# Side-chain recognition at an acyltransferase surface

The binder, a 68-residue miniprotein, covered a surface of helices and loops on the 1-acyl-sn-glycerol-3-phosphate acyltransferase of Adonisia turfae. Leucine, phenylalanine and methionine side chains formed a nonpolar patch there, flanked by a loop rich in serine and glycine and by several basic residues. All structures were computed rather than measured, and each change in binding reflects how a predictive model rated the mutant's interface.

Target sequence: MHILKRMLQDQIWIWGCLIYFNYFKLTCEGAEHLPKDSPYLLVANHASHLDGPAIIAAHGCHMYKVHSLAAKDYFFDHPLKDWFCRHVLNMIPVDRCSGSLQSFRECEQAIYHGKILLIFPEGGRSLTGQLQDLKLGFGMMALKLGVPIVPVYIQGSYKALPKGQLFPQQYPIQVCFGPPIDLISYRDKVGTLTKRQLYQAIVNQVKKSIEDLEHQMTL

Starting binder: MKMTPEELAPYVSDEQELILDYEYEDGTVDESLADVYLDKDGNVEAVMFLSFTGNQPENYVILDFEIV

Here is the predicted structure of the unmutated complex.
Amino acid sequence: MHILKRMLQDQIWIWGCLIYFNYFKLTCEGAEHLPKDSPYLLVANHASHLDGPAIIAAHGCHMYKVHSLAAKDYFFDHPLKDWFCRHVLNMIPVDRCSGSLQSFRECEQAIYHGKILLIFPEGGRSLTGQLQDLKLGFGMMALKLGVPIVPVYIQGSYKALPKGQLFPQQYPIQVCFGPPIDLISYRDKVGTLTKRQLYQAIVNQVKKSIEDLEHQMTL
Amino acid sequence: MKMTPEELAPYVSDEQELILDYEYEDGTVDESLADVYLDKDGNVEAVMFLSFTGNQPENYVILDFEIV
Repeated sequence: MHILKRMLQDQIWIWGCLIYFNYFKLTCEGAEHLPKDSPYLLVANHASHLDGPAIIAAHGCHMYKVHSLAAKDYFFDHPLKDWFCRHVLNMIPVDRCSGSLQSFRECEQAIYHGKILLIFPEGGRSLTGQLQDLKLGFGMMALKLGVPIVPVYIQGSYKALPKGQLFPQQYPIQVCFGPPIDLISYRDKVGTLTKRQLYQAIVNQVKKSIEDLEHQMTL
Repeated sequence: MKMTPEELAPYVSDEQELILDYEYEDGTVDESLADVYLDKDGNVEAVMFLSFTGNQPENYVILDFEIV
């Protein structure tokens, strides 16, 4: 089973990269900011179903090293679909409004095994493609995981897959990686700052870092 | 043993981390990590759930809790 799973991942990786770099003219900036060693988080804005694969392709590491958080009720609603998303696409289910304890444990296991986590903190709720405010609950998750956060900004994907279209159009997709945010400095402030202050500081820095990337790309 | 978030106050200190078993208004049950914040008077000011999307549960009852 391991060999079959790996063969499927290799084919998906090869064809996914061909599509994104040739059909979507995927470009990547800031790849030099990616840490040499895992684990770490990729935290990105989200506006299209195209975003996950675009970021993984731009990242350049083989997809089996990246686990992405995905909506439980959409991707995990059937046993075969559950198996494929979980084991071939490396998706971790997240529920509704908050992170369940089970989803958090799965993230911890991925980190323990040296994997990279792709997280869209705007969730599937950013219908306009604009960055939304991060909330304190994300700050709690980030501090508890304690690995570096690479901010990511993606644009063009919303226009590539317009509402009501069956197939995506050729439209340039751009991905930008920013400098990693080190959580060690925040952990050193435990006992000096309240938990709420620490979570808010993390949230503010992540939000600002993604906004700075957005500004760079729109210049 | 259904309780409101406000009824946590006698069992916790400020910034207490809990594992919460809770039920939404539609009957759905979930389990999450959370911090409880108390005001100066010892009343529950907020319950902050760990979240991947920034969203927080609303209109829920607590079925059980475990102090971490």

Each mutant was made from the template, the best design up to that point. Residues numbered up to 68 are the binder's, and all higher numbers are the target's.

## 1. Ile19Val, Tyr24Glu, Glu45Trp, Phe52Val

This mutant scored far below the template and had no reliable docked structure. In the template, loop residue Phe52 had filled a pocket including target Leu69, Val94, Phe104 and Met141. On the strands, Glu45 had paired with Arg196, Ile19 had touched Leu101, and Tyr24 had grazed the target's flanking loop. The loss could not be assigned to any one substitution.

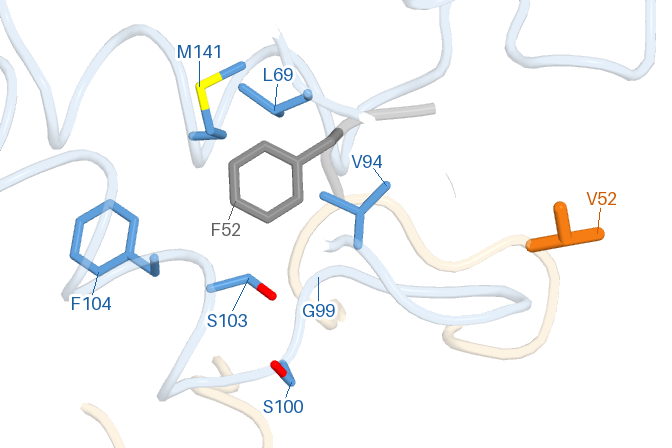
Phe52Val laid onto the template's pose near Leu69, Val94, Phe104 and Met141, with the old side chain gray, the new one orange and target residues blue. These views use one predicted model apiece and draw its polar contacts as dashes; some don't hold up in repeat predictions, and the text doesn't count them.

## 2. Ile19Tyr, Ser51Pro

The pair fell far below the template, with no dependable pose. The backbone of loop residue Ser51 had hydrogen-bonded to target Gly137. Proline lacks an amide hydrogen and restricts the backbone, which may have disrupted that bond, though the bulkier tyrosine beside Leu101 could also have contributed.

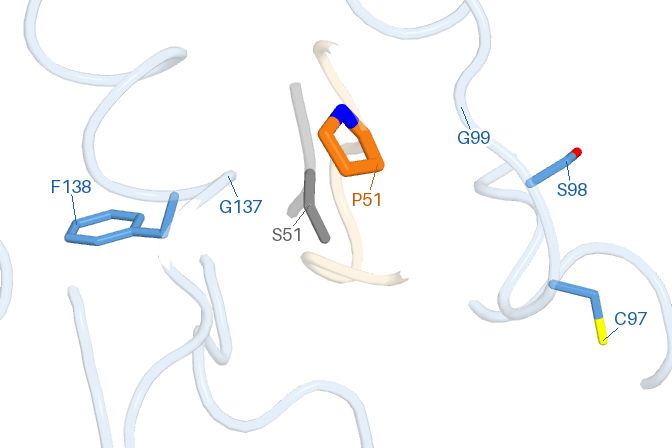
Ser51Pro near target Ser98, Gly137 and Phe138.

## 3. Glu31Met, Leu50Phe, Ser51Ala, Asn55Tyr

These substitutions scored below the template. Phe50 and Tyr55, both in the binder's loop, reached more of the target, including Ser100 and Arg96 respectively. However, the backbone bonds from position 31 to Leu101 and from position 51 to Gly137 disappeared, as did the Glu45 salt bridge. The added packing apparently did not compensate.

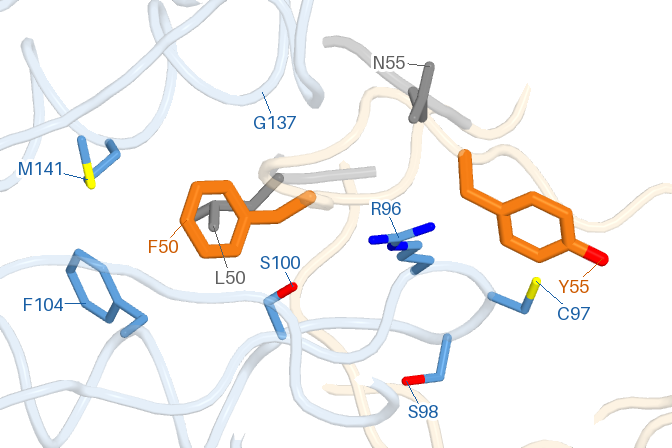
Leu50Phe and Asn55Tyr with target Arg96, Cys97, Ser100 and Phe104.

## 4. Glu31Ala, Leu33Ile

Scoring above the template, this mutant replaced it. Both positions lay on the second strand. Ala31 kept the backbone bond to target Leu101, and Ile33 met Leu101, Phe104 and Lys144 as leucine had. The unchanged contacts did not explain the gain, although shedding a charge beside Leu101 and isoleucine's preference for strands were plausible contributors.

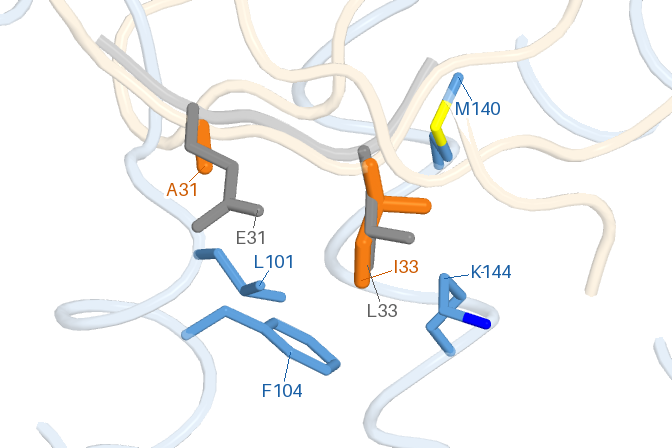
Leu33Ile and Glu31Ala beside target Leu101, Phe104 and Lys144.

## 5. Tyr24Lys, Leu50Val, Ser51Leu

The mutant scored far below the template. Lys24 gained a salt bridge to target Asp95, but the shorter Val50 lost Phe104 and a backbone bond to Gly99, while Leu51 lost the backbone bonds to Gly137 and Phe138. Poorer seating of the binder's loop probably outweighed the new ion pair.

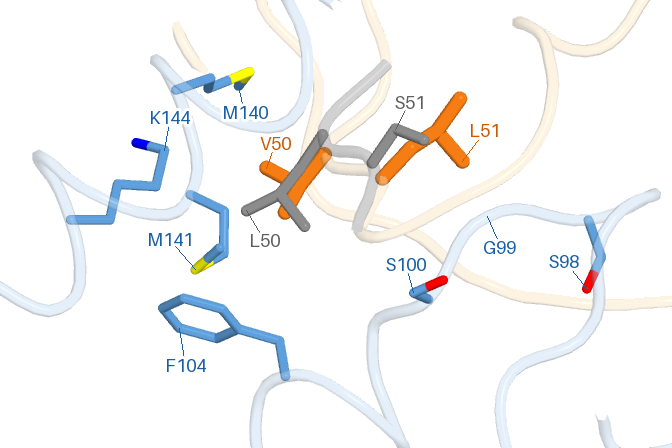
Leu50Val and Ser51Leu near target Gly99, Phe104, Met140 and Met141.

## 6. Ser13Lys, Asn55Ala

This pair scored level with the template and was not kept. Loop position 13 had no stable target contact with either side chain. Ala55 still rested against target Cys97 but gave up asparagine's hydrogen bond to the Arg96 backbone, which therefore seemed dispensable.

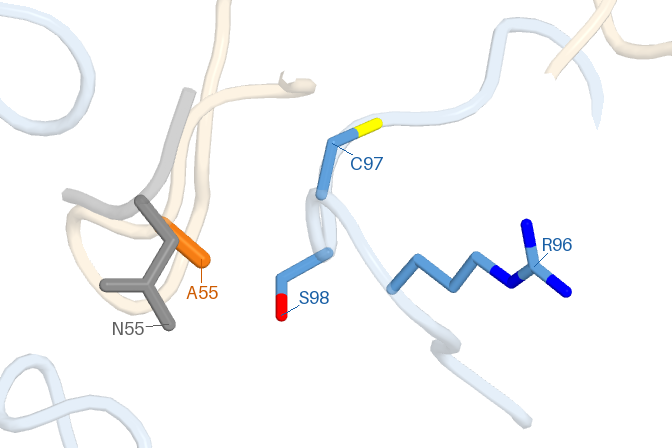
Asn55Ala beside target Arg96, Cys97 and Ser98.

## 7. Asp30Asn, Ser32Asn, Tyr37Phe

These second-strand substitutions scored above the template and were carried forward. Asp30 had lain near the like-charged target Asp95, whereas neutral Asn30 hydrogen-bonded to the Gly99 backbone. Asn32 exchanged serine's bond to Gly99 for packing against Ser100, and Phe37 stayed against Arg196. Relief of repulsion was a likely benefit, though it was not tested alone.

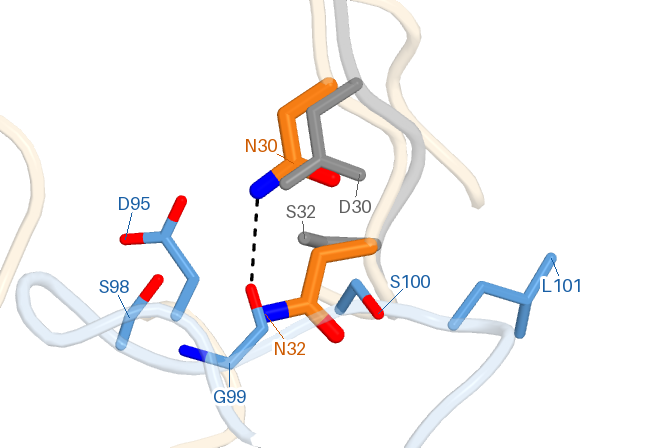
Ser32Asn and Asp30Asn near target Asp95, Gly99 and Ser100.

## 8. Ala31Leu, Leu50Phe, Gln56Leu

The result was a score far below the template's. Leu31 added packing against target Leu101, Phe50 kept leucine's partners, and loop position 56 lost only glancing contacts. Farther away, binder Glu15 lost its hold on Thr194 and its hydrogen bonds to Lys195, suggesting that the added bulk had shifted the binder.

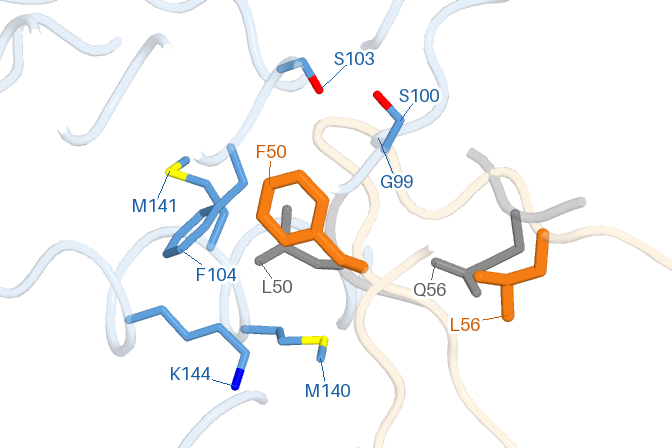
Leu50Phe and Gln56Leu with target Phe104, Met140 and Met141.

## 9. Asp35Glu, Met48Val, Leu50Tyr

This combination also scored far below the template. On the second strand, Glu35 preserved aspartate's bonds to target Lys195 and Tyr199. On the third, Val48 kept Leu136 but no longer reached Gly137 or Met140, and Tyr50 traded Met141 for Lys144. Thinner coverage of the target's methionines may have been the cost.

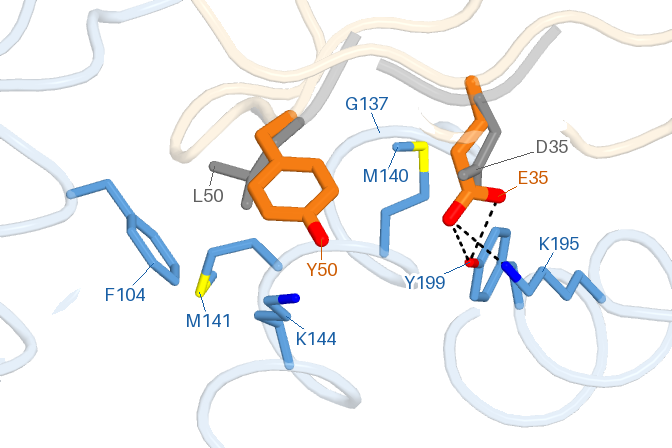
Leu50Tyr and Asp35Glu near target Met140, Met141, Lys195 and Tyr199.

## 10. Ala31Lys, Asp35Phe, Phe52Met, Thr53Val

The mutant came in below the template. Phe35 still touched target Met140 and Tyr199 but could form neither aspartate's salt bridge to Lys195 nor its hydrogen bond to Tyr199, a plausible penalty. Met52 lost Val94 and Cys107, while the neighboring Val53 picked up Val94 and Lys31 packed against Leu101.

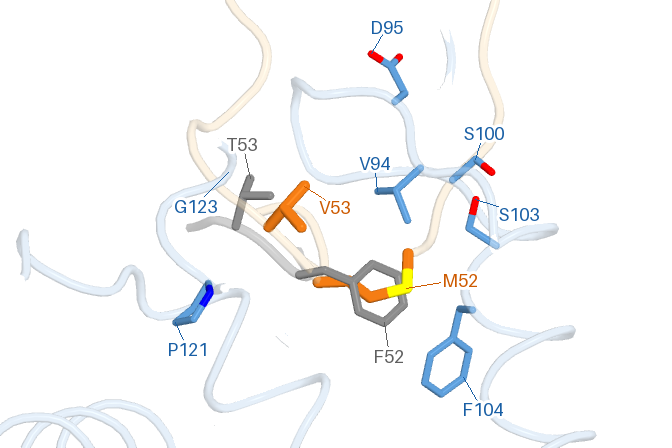
Phe52Met and Thr53Val near target Val94, Phe104 and Gly123.

## 11. Glu15Met, Ile19Arg, Ala34Gly

Together these scored far below the template. On the first strand, Met15 remained against target Thr194 and Lys195 but, lacking a carboxylate, lost the side-chain bond to the Lys195 backbone. Arg19 brought a charge against nonpolar Leu101. Gly34 only brushed Met140 and may have loosened the second strand.

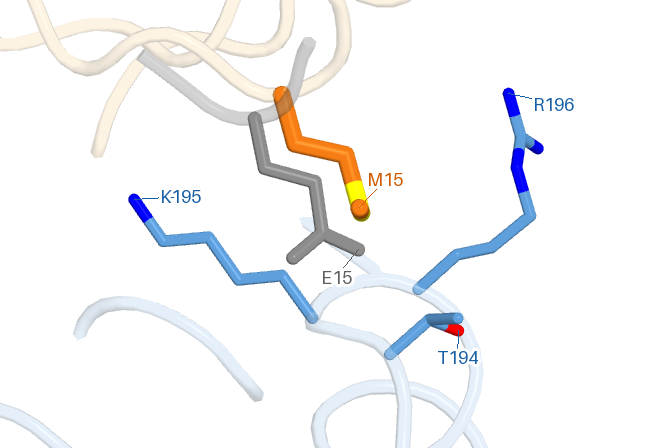
Glu15Met beside target Thr194, Lys195 and Arg196.

## 12. Glu15Leu, Phe49Tyr, Thr53Val, Glu58Ser

This mutant scored far below the template and could not be placed reliably. Phe49 on the third strand had only grazed the target, Thr53 had touched Gly123, and loop residue Glu58 had lacked a stable partner. The clearest chemical loss was again the Glu15 carboxylate beside Lys195, although its role remained an inference.

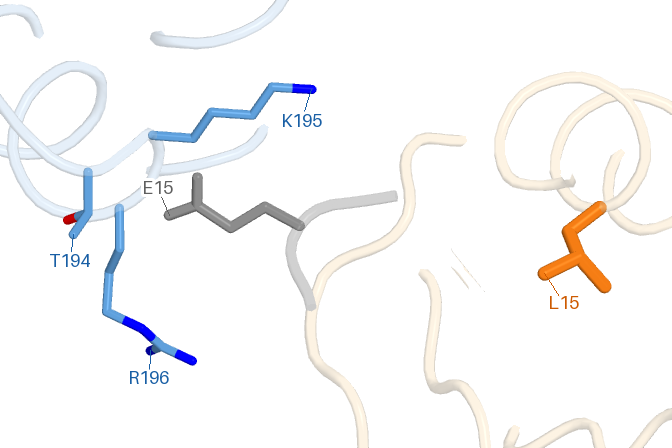
Glu15Leu laid onto the template's pose near target Thr194, Lys195 and Arg196.

## 13. Ile33Arg, Phe52Trp

The double mutant scored below the template. Trp52 extended to target Ile119 and Leu145 but lost the backbone bond to Ser98. Arg33 lost Phe104 and placed a positive charge near Lys144. That repulsion may have offset both the larger ring's packing and new salt bridges from binder Asp14 and Glu15 to Arg196.

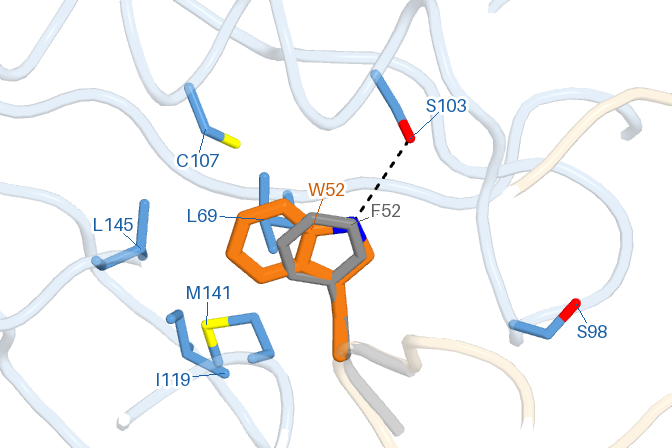
Phe52Trp among target Leu69, Cys107, Ile119 and Leu145.

## 14. Tyr22Phe, Ala34Pro, Phe49Tyr

With these substitutions the score dropped far below the template's, and no credible pose emerged. None of the three strand residues had made more than marginal target contact. The damage may instead have been to the binder's fold, since proline at position 34 would interrupt a strand's hydrogen bonding.

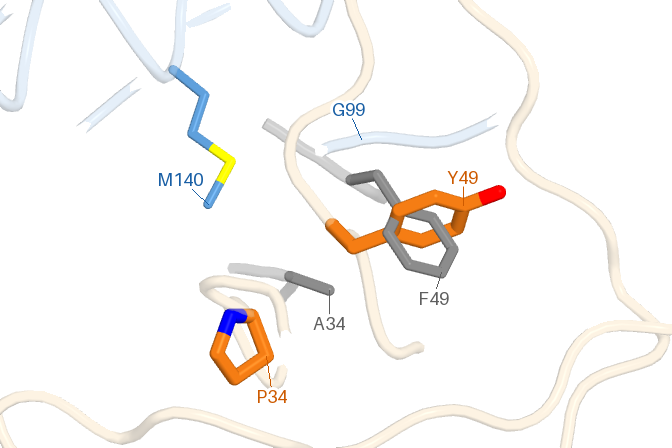
Phe49Tyr and Ala34Pro near target Gly99 and Met140.

## 15. Ala31Val, Ile33Ser, Met48Val, Asn55Asp

The mutant scored on a par with the template, which was retained. Ser33 lost target Leu101 and Phe104, Val48 lost Gly137 and Met140, and Asp55 lost the bond to Arg96. Meanwhile Val31 and Ile19 packed against Leu101, and Leu50 against Lys144, perhaps compensating. Val48 was thus tolerable here and unlikely to explain mutant 9 alone.

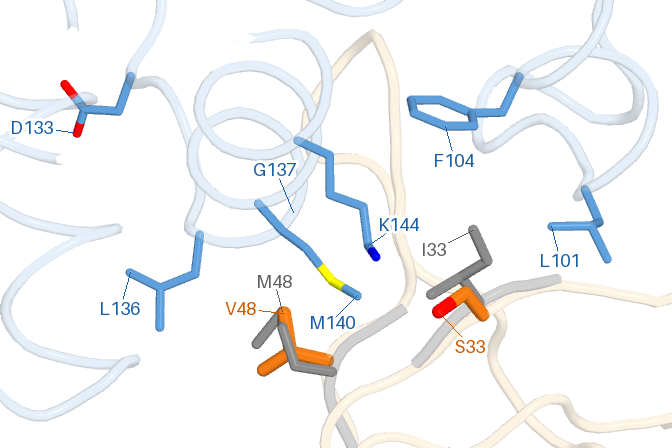
Met48Val and Ile33Ser near target Leu101, Phe104, Leu136 and Met140.

## 16. Ala46Glu, Met48Leu, Phe52Ser, Asn55Ala

This mutant scored above the template and succeeded it. On the third strand, Glu46 formed a salt bridge to target Arg196, which alanine had only grazed, and Leu48 reached Tyr199 while keeping Leu136 and Met140. Ser52 vacated most of the pocket, retaining only Met141, and Ala55 kept Cys97. Binder Tyr24 and Asn30 gained hydrogen bonds to Ser98, and Asn32 to Gly99. No substitution could be credited alone, but a filled pocket was evidently not required.

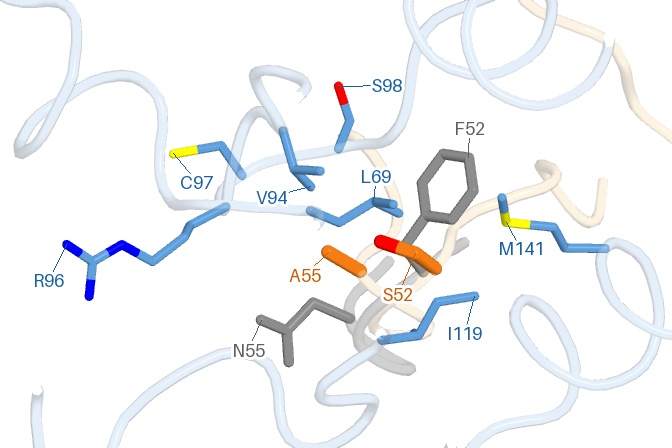
Phe52Ser and Asn55Ala near target Leu69, Val94, Cys97 and Met141.

## The final design and the target's preferences

Mutant 16 was the best design overall, scoring far above the starting binder with a confidently predicted interface. It combined the substitutions of mutants 4, 7 and 16.

Final binder: MKMTPEELAPYVSDEQELILDYEYEDGTVNANIADVFLDKDGNVEEVLFLSSTGAQPENYVILDFEIV

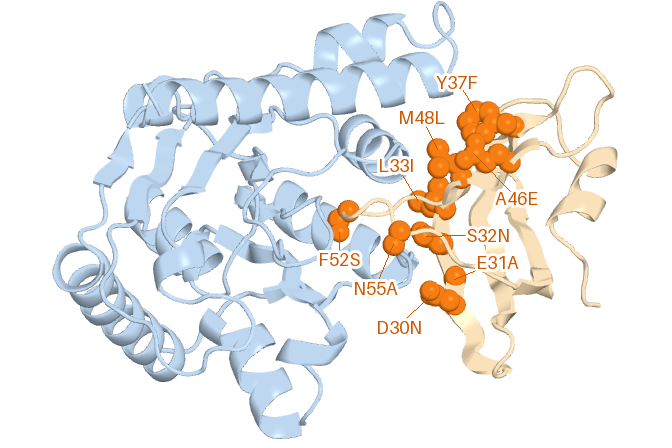
The final complex, with the target pale blue, the binder pale orange and side chains that differ from the start as orange spheres.

The predictions favored medium-sized aliphatic side chains over the target's nonpolar patch: Ile33 against Leu101 and Phe104, Leu48 against Leu136 and Tyr199, and Leu50 across Phe104, Met140 and Met141. Acidic residues suited the basic rim, with Glu17 at Lys144, Glu15 and Asp35 at Lys195, and Glu45 and Glu46 at Arg196, where Phe37 also packed. Neutral Tyr24, Asn30 and Asn32 suited the target's Ser98–Ser100 loop, while small Ala31 and Ser51 supplied backbone bonds to Leu101, Gly137 and Phe138. Position 52 could be as small as serine in the final setting.

Every mutant that replaced Glu15, Leu50 or Ser51 scored below its template, although each carried other substitutions too. With that caution, the predictions argued against aromatic rings at position 50, nonpolar replacements for Glu15 or Asp35, proline at 34 or 51, and like charges facing target Asp95 or Lys144.